Client: My target is deoxyuridine 5'-triphosphate nucleotidohydrolase: MNNSNSQTIVKVKCLTPTAQIPKYEHPGDSGADLVAITEHTLKPMQWFAISTGISVEVPLGYEIQVRPRSGLASKNGITVLNTPGTIDSGYRGEIKVILLNLGPENFKITPGMKIAQLVIAPVVKGIFQEVDELSWSQRGSKGFGSTGIIDVDG

My starting design is an 89-residue minibinder: GMRELARRVVEFLRRDLEAMRRAFRGQPAPIDIFERQAERVIRSIREALVGGKLRAALSSEDPYTRAAVGYIRKFLRENGMSFEEVVAQ

Here is the predicted structure of the unmutated complex.
């Protein structure tokens, strides 16, 4: 990590002695782990804001995104409720991870558990230009599968 | 058949929703967002059972689909029914 143009300093304040500074687990990871500092059991269809014990400061022109960890998200229907999942450069409150248990079994969160990813992303401001038509593209208006009622399974 | 099975699994899920609503008291929550999340799981249950997508759902990384499979498995187990036979449909 010696390319200064691909990195930015994120200041981290530990709000409790047990808080952990986010760490990238592998080279090339886009997200650093956020770690729970409390114990909580999520019953089916419950959500809770899990404390991380940290607050952060990012430079102007960047934001922090709180994203699911793929393993946690794929187990028994645990997801991150991401509203708000984006932390702008002015936010100084504790980072909390809102976890939702969509599955039928209790899910126990324990201190030290990696519960989400923290991703640092540049924020690009758009200049919006109204047009009458858009350029042709291979994808067109085809999104994620459905093009009409006859294409919908079930 | 599968439509009736799906209805029963959805009713089974709704018991957890009712329990959550009873425990909801005193917590602020965006009810519309939560109900939208639960409806996505319900839709996935129907797609798996009525839509014939259960086998494909087993390898999904989508949390709504994974939750749906979880509810189907738990319902079948608690009612003495074979998950493998339902997957084979």
């Amino acid at each position: 990590m010696n390319n200064s143009n691909s990195q930015t300093i994120v200041k981290v304040k530990c709000l409790t002695p047990t808080a952990q500074i986010p760490k990238y687990e592998h080279p090339g990871d886009s997200g650093a782990d956020l770690v729970a500092i409390t114990e909580h059991t999520l019953k089916p269809m419950q959500w809770f804001a899990i404390s991380t014990g940290i607050s952060v400061e990012v430079p102007l022109g960047y934001e922090i995104q709180v994203r699911p960890r793929s393993g946690l998200a794929s187990k028994n229907g645990i997801t991150v409720l991401n509203t708000p999942g984006t932390i702008d450069s002015g936010y100084r409150g504790e980072i909390k991870v809102i976890l939702l248990n969509l599955g039928p079994e209790n899910f126990k969160i324990t201190p030290g558990m990696k519960i989400a990813q923290l991703v640092i992303a540049p924020v690009v401001k758009g200049i919006f230009q109204e047009v009458d038509e858009l350029s042709w593209s291979q994808r067109g208006s085809k999104g994620f599968g459905s093009t009409g009622i006859i294409d919908v399974d079930g | 058949g599968m439509r009736e099975l799906a209805r029963r699994v959805v009713e089974f899920l709704r018991r957890d929703l009712e329990a959550m609503r009873r425990a909801f008291r005193g917590q602020p929550a965006p009810i519309d967002i939560f109900e939208r999340q639960a409806e996505r799981v319900i839709r996935s249950i129907r797609e798996a059972l009525v839509g014939g997508k259960l086998r494909a759902a087993l390898s999904s990384e989508d949390p709504y689909t994974r939750a749906a499979v979880g509810y189907i498995r738990k319902f079948l187990r608690e009612n003495g029914m074979s998950f493998e036979e339902v997957v084979a449909q």

Where do they meet?

Consultant: The site centres on the target's hydrophobic strand residues M45, W47 and L100, with L102 in an adjoining loop. Around them lie its loop residues P44, G77, L81 and G103 to E105, and its helical A73 and S74. The binder faces them with helices 1, 2 and 4. All structures and outcomes here are computational estimates, and none has been measured.

Client: Each round alters the best design so far, the parent sequence. What does D16N do in helix 1?

Consultant: It is predicted to be deleterious and is dropped. Binder D16 rests against target P44, whereas the variant cannot be placed reliably on the target. Asparagine is similar in size but uncharged, so the charge may matter.

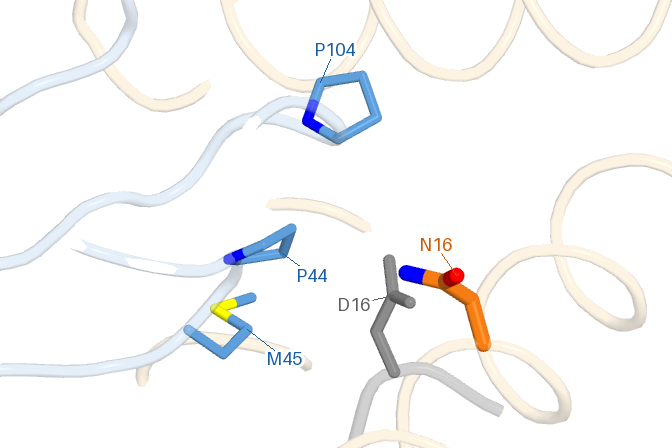
D16N near target P44, M45 and P104, with the old side chain gray, the new one orange and target residues blue. Dashes in these pictures mark polar contacts in a single prediction; only those that persist from model to model count as bonds in the text.

Client: What about R66A, in helix 4?

Consultant: This variant is expected to be a stronger binder and becomes the parent sequence. The arginine touches target S74 and hydrogen-bonds to its backbone, while alanine keeps only the packing. Perhaps that bond does not repay the cost of restraining a long, flexible side chain.

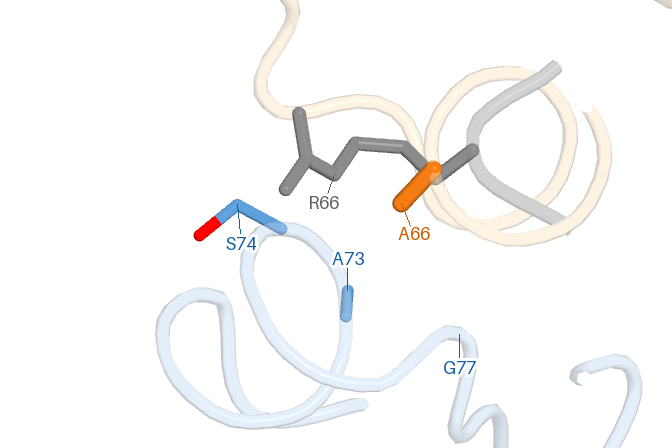
R66A beside target A73, S74 and G77.

Client: And V41F, in helix 2?

Consultant: The predicted effect is strongly negative, so valine stays. It sits against target L102, and with phenylalanine no dependable complex emerges. The ring probably needs more room than this spot offers.

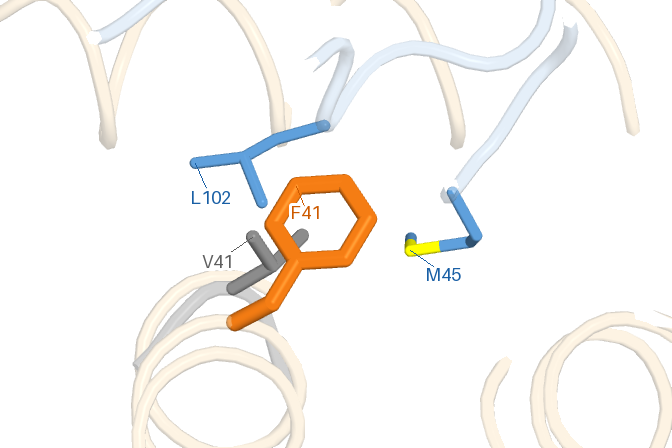
V41F laid onto the earlier design's pose, with target M45 and L102.

Client: How does D16N fare now that the binder carries A66?

Consultant: It is again expected to be a weaker binder, so D16 remains. Asparagine loses the contact with target P44. Binder L13 and Y71 also lose target M45, and binder F34 loses target L100, suggesting that aspartate helps seat the wider interface.

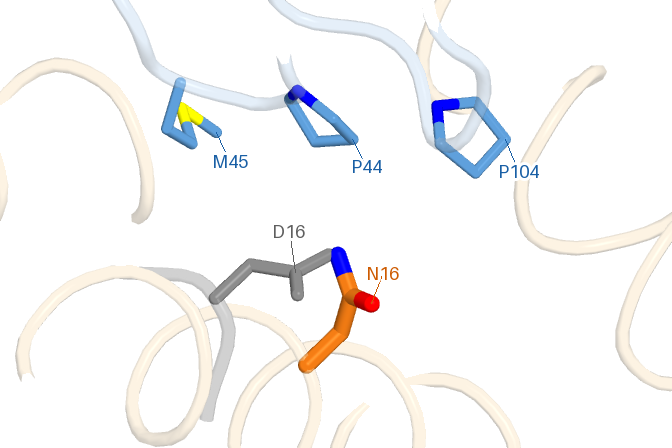
D16N with target P44, M45 and P104.

Client: What happens with A29K, in helix 2?

Consultant: It is predicted to be neutral and is not adopted. Alanine only grazes target W47 and lysine finds no lasting partner, so little seems to depend on this position.

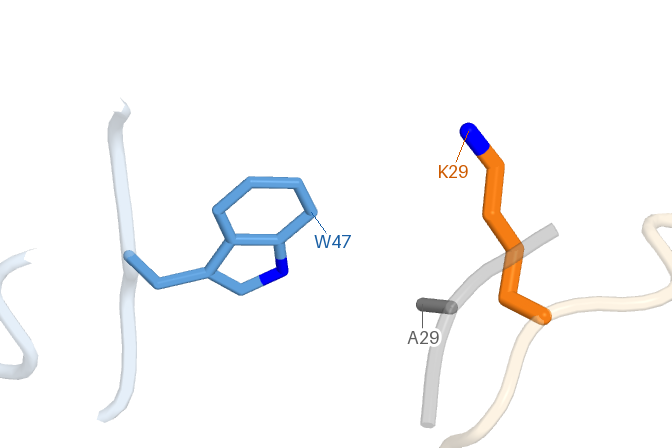
A29K near target W47.

Client: And Y71V, in helix 4?

Consultant: This is expected to be a much weaker binder, so tyrosine stays. Its ring lies across target M45, G103 and P104, while the valine variant has no convincing placement. A short, branched side chain probably cannot span that surface.

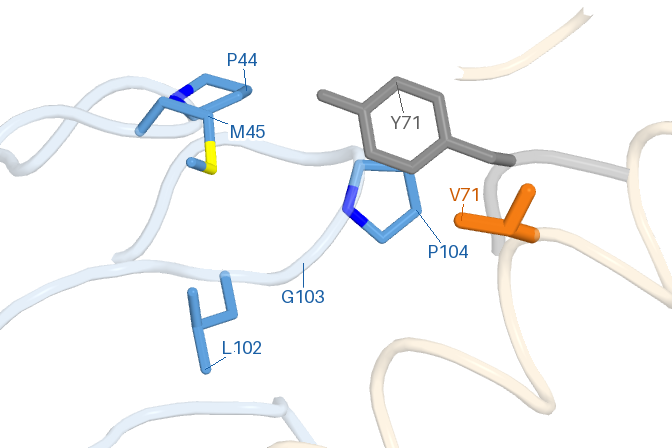
Y71V with target P44, M45, L102, G103 and P104.

Client: What does L58A do in helix 3?

Consultant: The predicted effect is negligible, and the parent sequence stands. Neither leucine nor alanine makes steady contact with the target there.

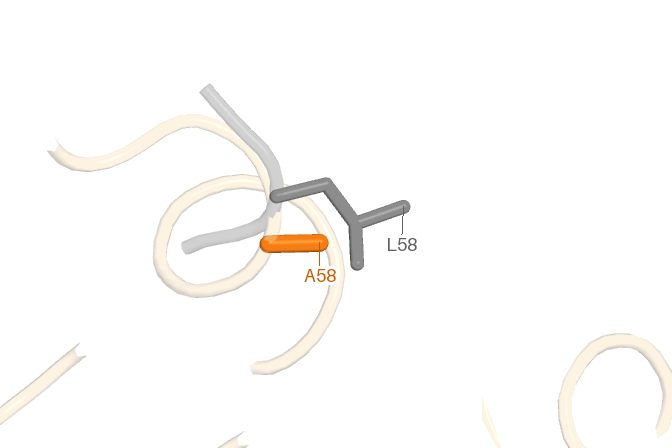
L58A, with no target residue close enough to be drawn.

Client: How about Y71F?

Consultant: It is predicted to be strongly deleterious and is dropped. Phenylalanine still meets target M45, G103 and P104, and binder F24 even gains a contact with target Q46. The contacts do not explain the result, though the chemistry points to the missing hydroxyl.

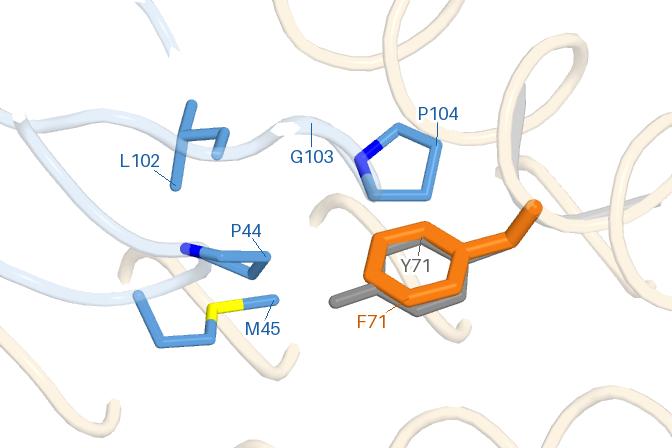
Y71F with target P44, M45, L102, G103 and P104.

Client: And Y71M?

Consultant: The predicted effect is strongly negative, so Y71 remains. With methionine replacing the ring against target M45, G103 and P104, the binder's placement becomes uncertain. A flexible hydrophobic chain is apparently not enough.

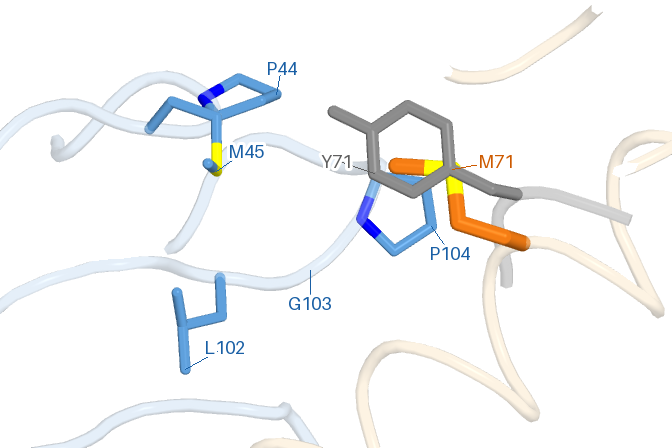
Y71M with target P44, M45, L102, G103 and P104.

Client: What comes of P63V, in helix 4?

Consultant: It is predicted to be beneficial and joins the parent sequence. Valine touches target A73, G77 and T79, just as proline does. Elsewhere, binder Q37 gains a hydrogen bond to the backbone of target L81, and binder Y71 gains one to that of target G103. Replacing the rigid proline may let the binder settle more favorably.

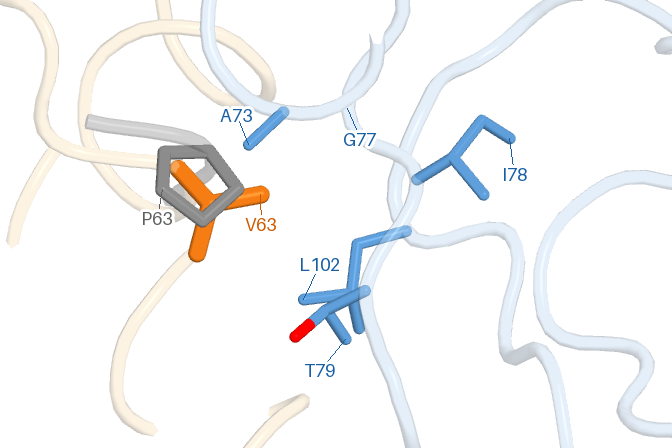
P63V with target A73, G77, I78, T79 and L102.

Client: And G70Y, in the same helix?

Consultant: That is expected to be a far weaker binder, so glycine is retained. It just brushes target P104, and the tyrosine variant yields no trustworthy arrangement. A bulky ring probably crowds the target's loop.

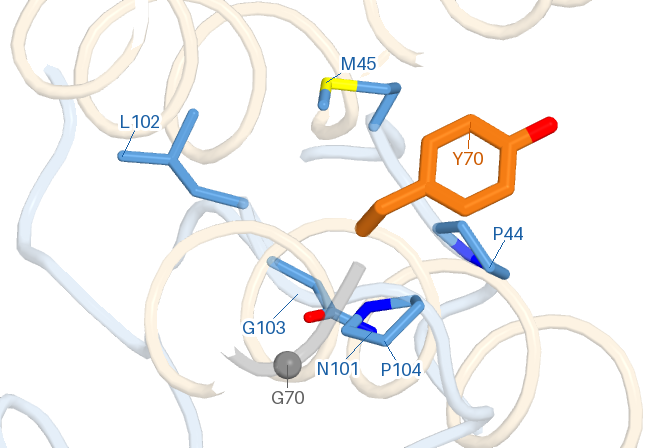
G70Y laid onto the earlier design's pose, with target P44, M45 and N101 to P104.

Client: What does Y71F do with V63 in the binder?

Consultant: Its predicted effect is again strongly negative, and tyrosine stays. Phenylalanine still touches target G103 and P104, but loses target M45 and the hydrogen bond to G103. That supports a role for the hydroxyl. The bond cannot be the whole explanation, however, because this change also fares badly in the earlier parent sequence, which lacks it.

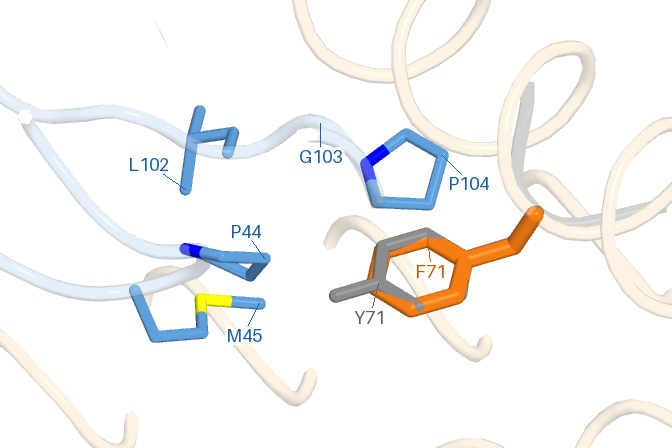
Y71F beside target P44, M45, L102, G103 and P104.

Client: This round pairs F24A in helix 1 with Q37K in helix 2. What happens?

Consultant: Together they are predicted to be beneficial, and both are carried forward. Alanine gives up the phenylalanine's contact with target W47. Lysine loses the glutamine's hydrogen bond to target L81, but lies against that residue and still meets target L100. Its long hydrocarbon stem may suit those leucines, though neither change can be credited alone.

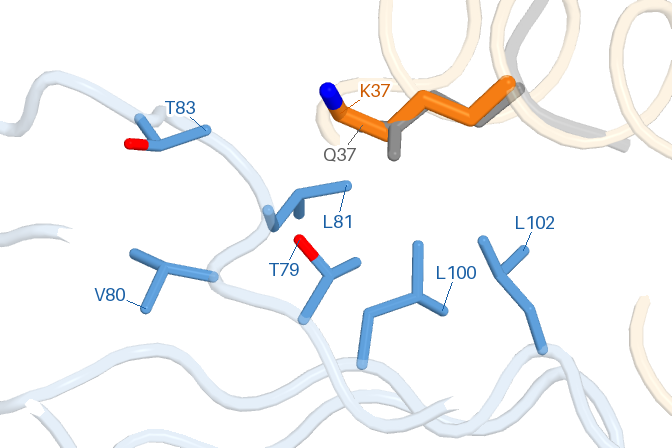
Q37K with target T79, V80, L81, T83, L100 and L102.

Client: What about R77N, in helix 4?

Consultant: It is predicted to be neutral, so R77 stays. Asparagine loses the salt bridge to target E105, while binder V63 trades target T79 for L102. The bridge appears dispensable, as exposed charge pairs often are.

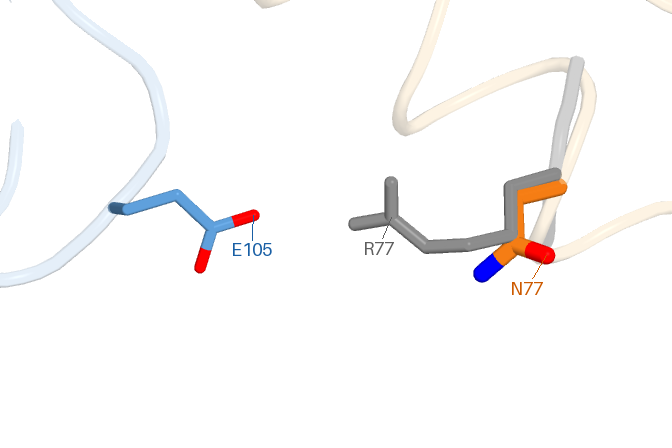
R77N near target E105.

Client: And L13M, in helix 1?

Consultant: Predicted binding is about the same, and leucine is kept. Both side chains rest against target M45, so either hydrophobic residue seems to serve.

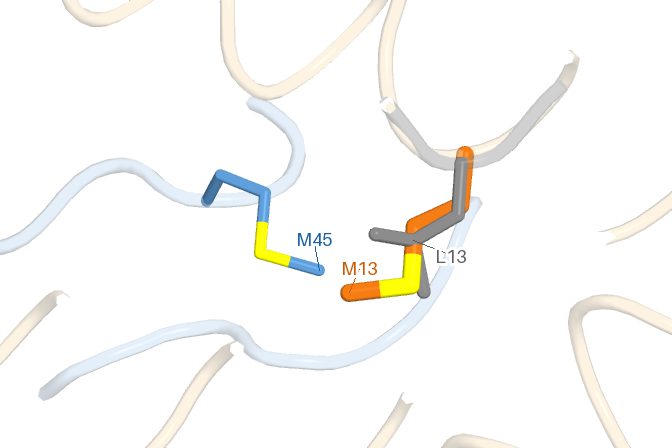
L13M beside target M45.

Client: How does F34V fare in helix 2?

Consultant: The predicted effect is positive, and it enters the parent sequence. Valine keeps the ring's contacts with target M45, W47 and L100. Binder A24, K37 and A38 also gain contacts with target W47, L102 and M45, respectively. The smaller side chain may let its neighbors approach more closely.

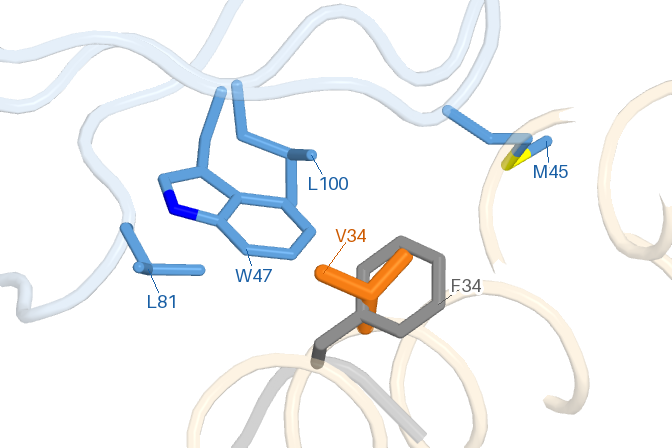
F34V with target M45, W47, L81 and L100.

Client: What about K74A, in helix 4?

Consultant: It is predicted to be neutral and is not taken up. Lysine touches target P104 and E105, with a hydrogen bond to the P104 backbone and a salt bridge to E105. Alanine keeps only the packing against P104, so those polar interactions seem to add little overall.

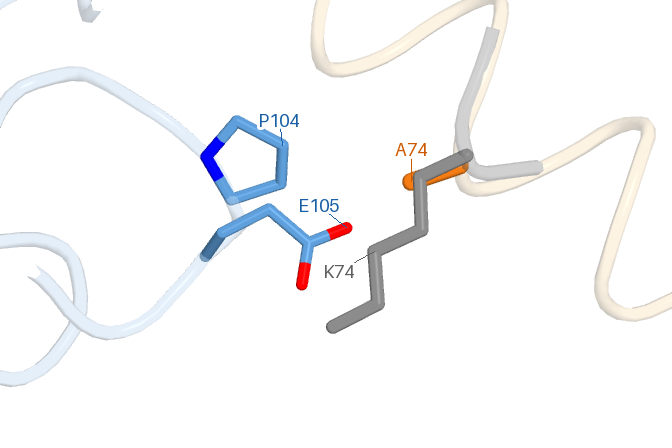
K74A beside target P104 and E105.

Client: And Y71L?

Consultant: It is expected to be a much weaker binder and is set aside. Tyrosine covers target M45, G103 and P104 and bonds to the G103 backbone, whereas the leucine variant cannot be positioned with confidence. Leucine offers neither the flat ring nor the hydroxyl, which may explain the loss.

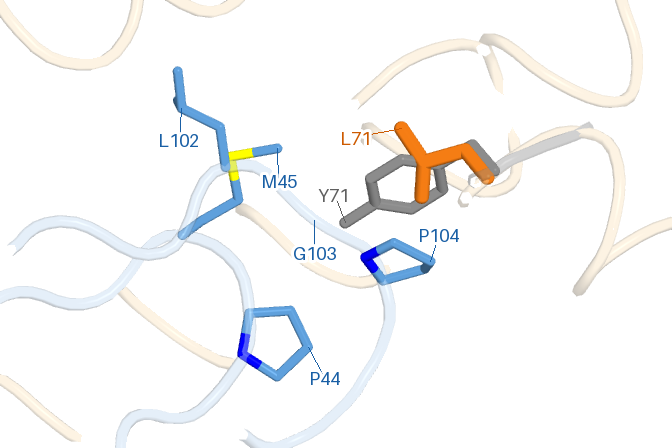
Y71L laid onto the earlier design's pose, with target P44, M45, L102, G103 and P104.

Client: Which design comes out best overall?

Consultant: The one carrying F24A, F34V, Q37K, P63V and R66A: GMRELARRVVEFLRRDLEAMRRAARGQPAPIDIVERKAERVIRSIREALVGGKLRAALSSEDVYTAAAVGYIRKFLRENGMSFEEVVAQ

It is expected to be a much stronger binder than the starting design, and its interface is predicted with confidence.

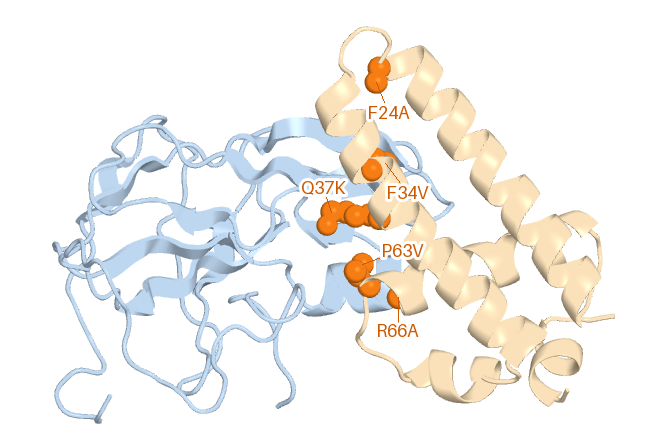
The whole final complex, with the target pale blue, the binder pale orange and side chains that differ from the start as orange spheres.

Client: So what does this target want from a binder?

Consultant: The predictions favor a closely fitting, largely hydrophobic face. The clearest preference is tyrosine at binder position 71, lying over target M45, G103 and P104. Phenylalanine, methionine, leucine and valine are all expected to bind far more weakly there. Aspartate is favored over asparagine at binder position 16, beside target P44.

Around those, modest side chains do well. The predictions favor binder V34 against target M45, W47 and L100, binder V41 against target L102, binder V63 against target A73 and G77, and binder A66 against target S74. Binder position 13 accepts leucine or methionine. Binder K37, lying along the target's leucines, is supported only in combination with A24.

The salt bridges from binder K74 and R77 each look optional, though their joint removal is untested, and binder positions 29 and 58 tolerate the changes tried. What the predictions advise against is placing bulky rings at binder positions 41 and 70, turning D16 into asparagine, or replacing Y71.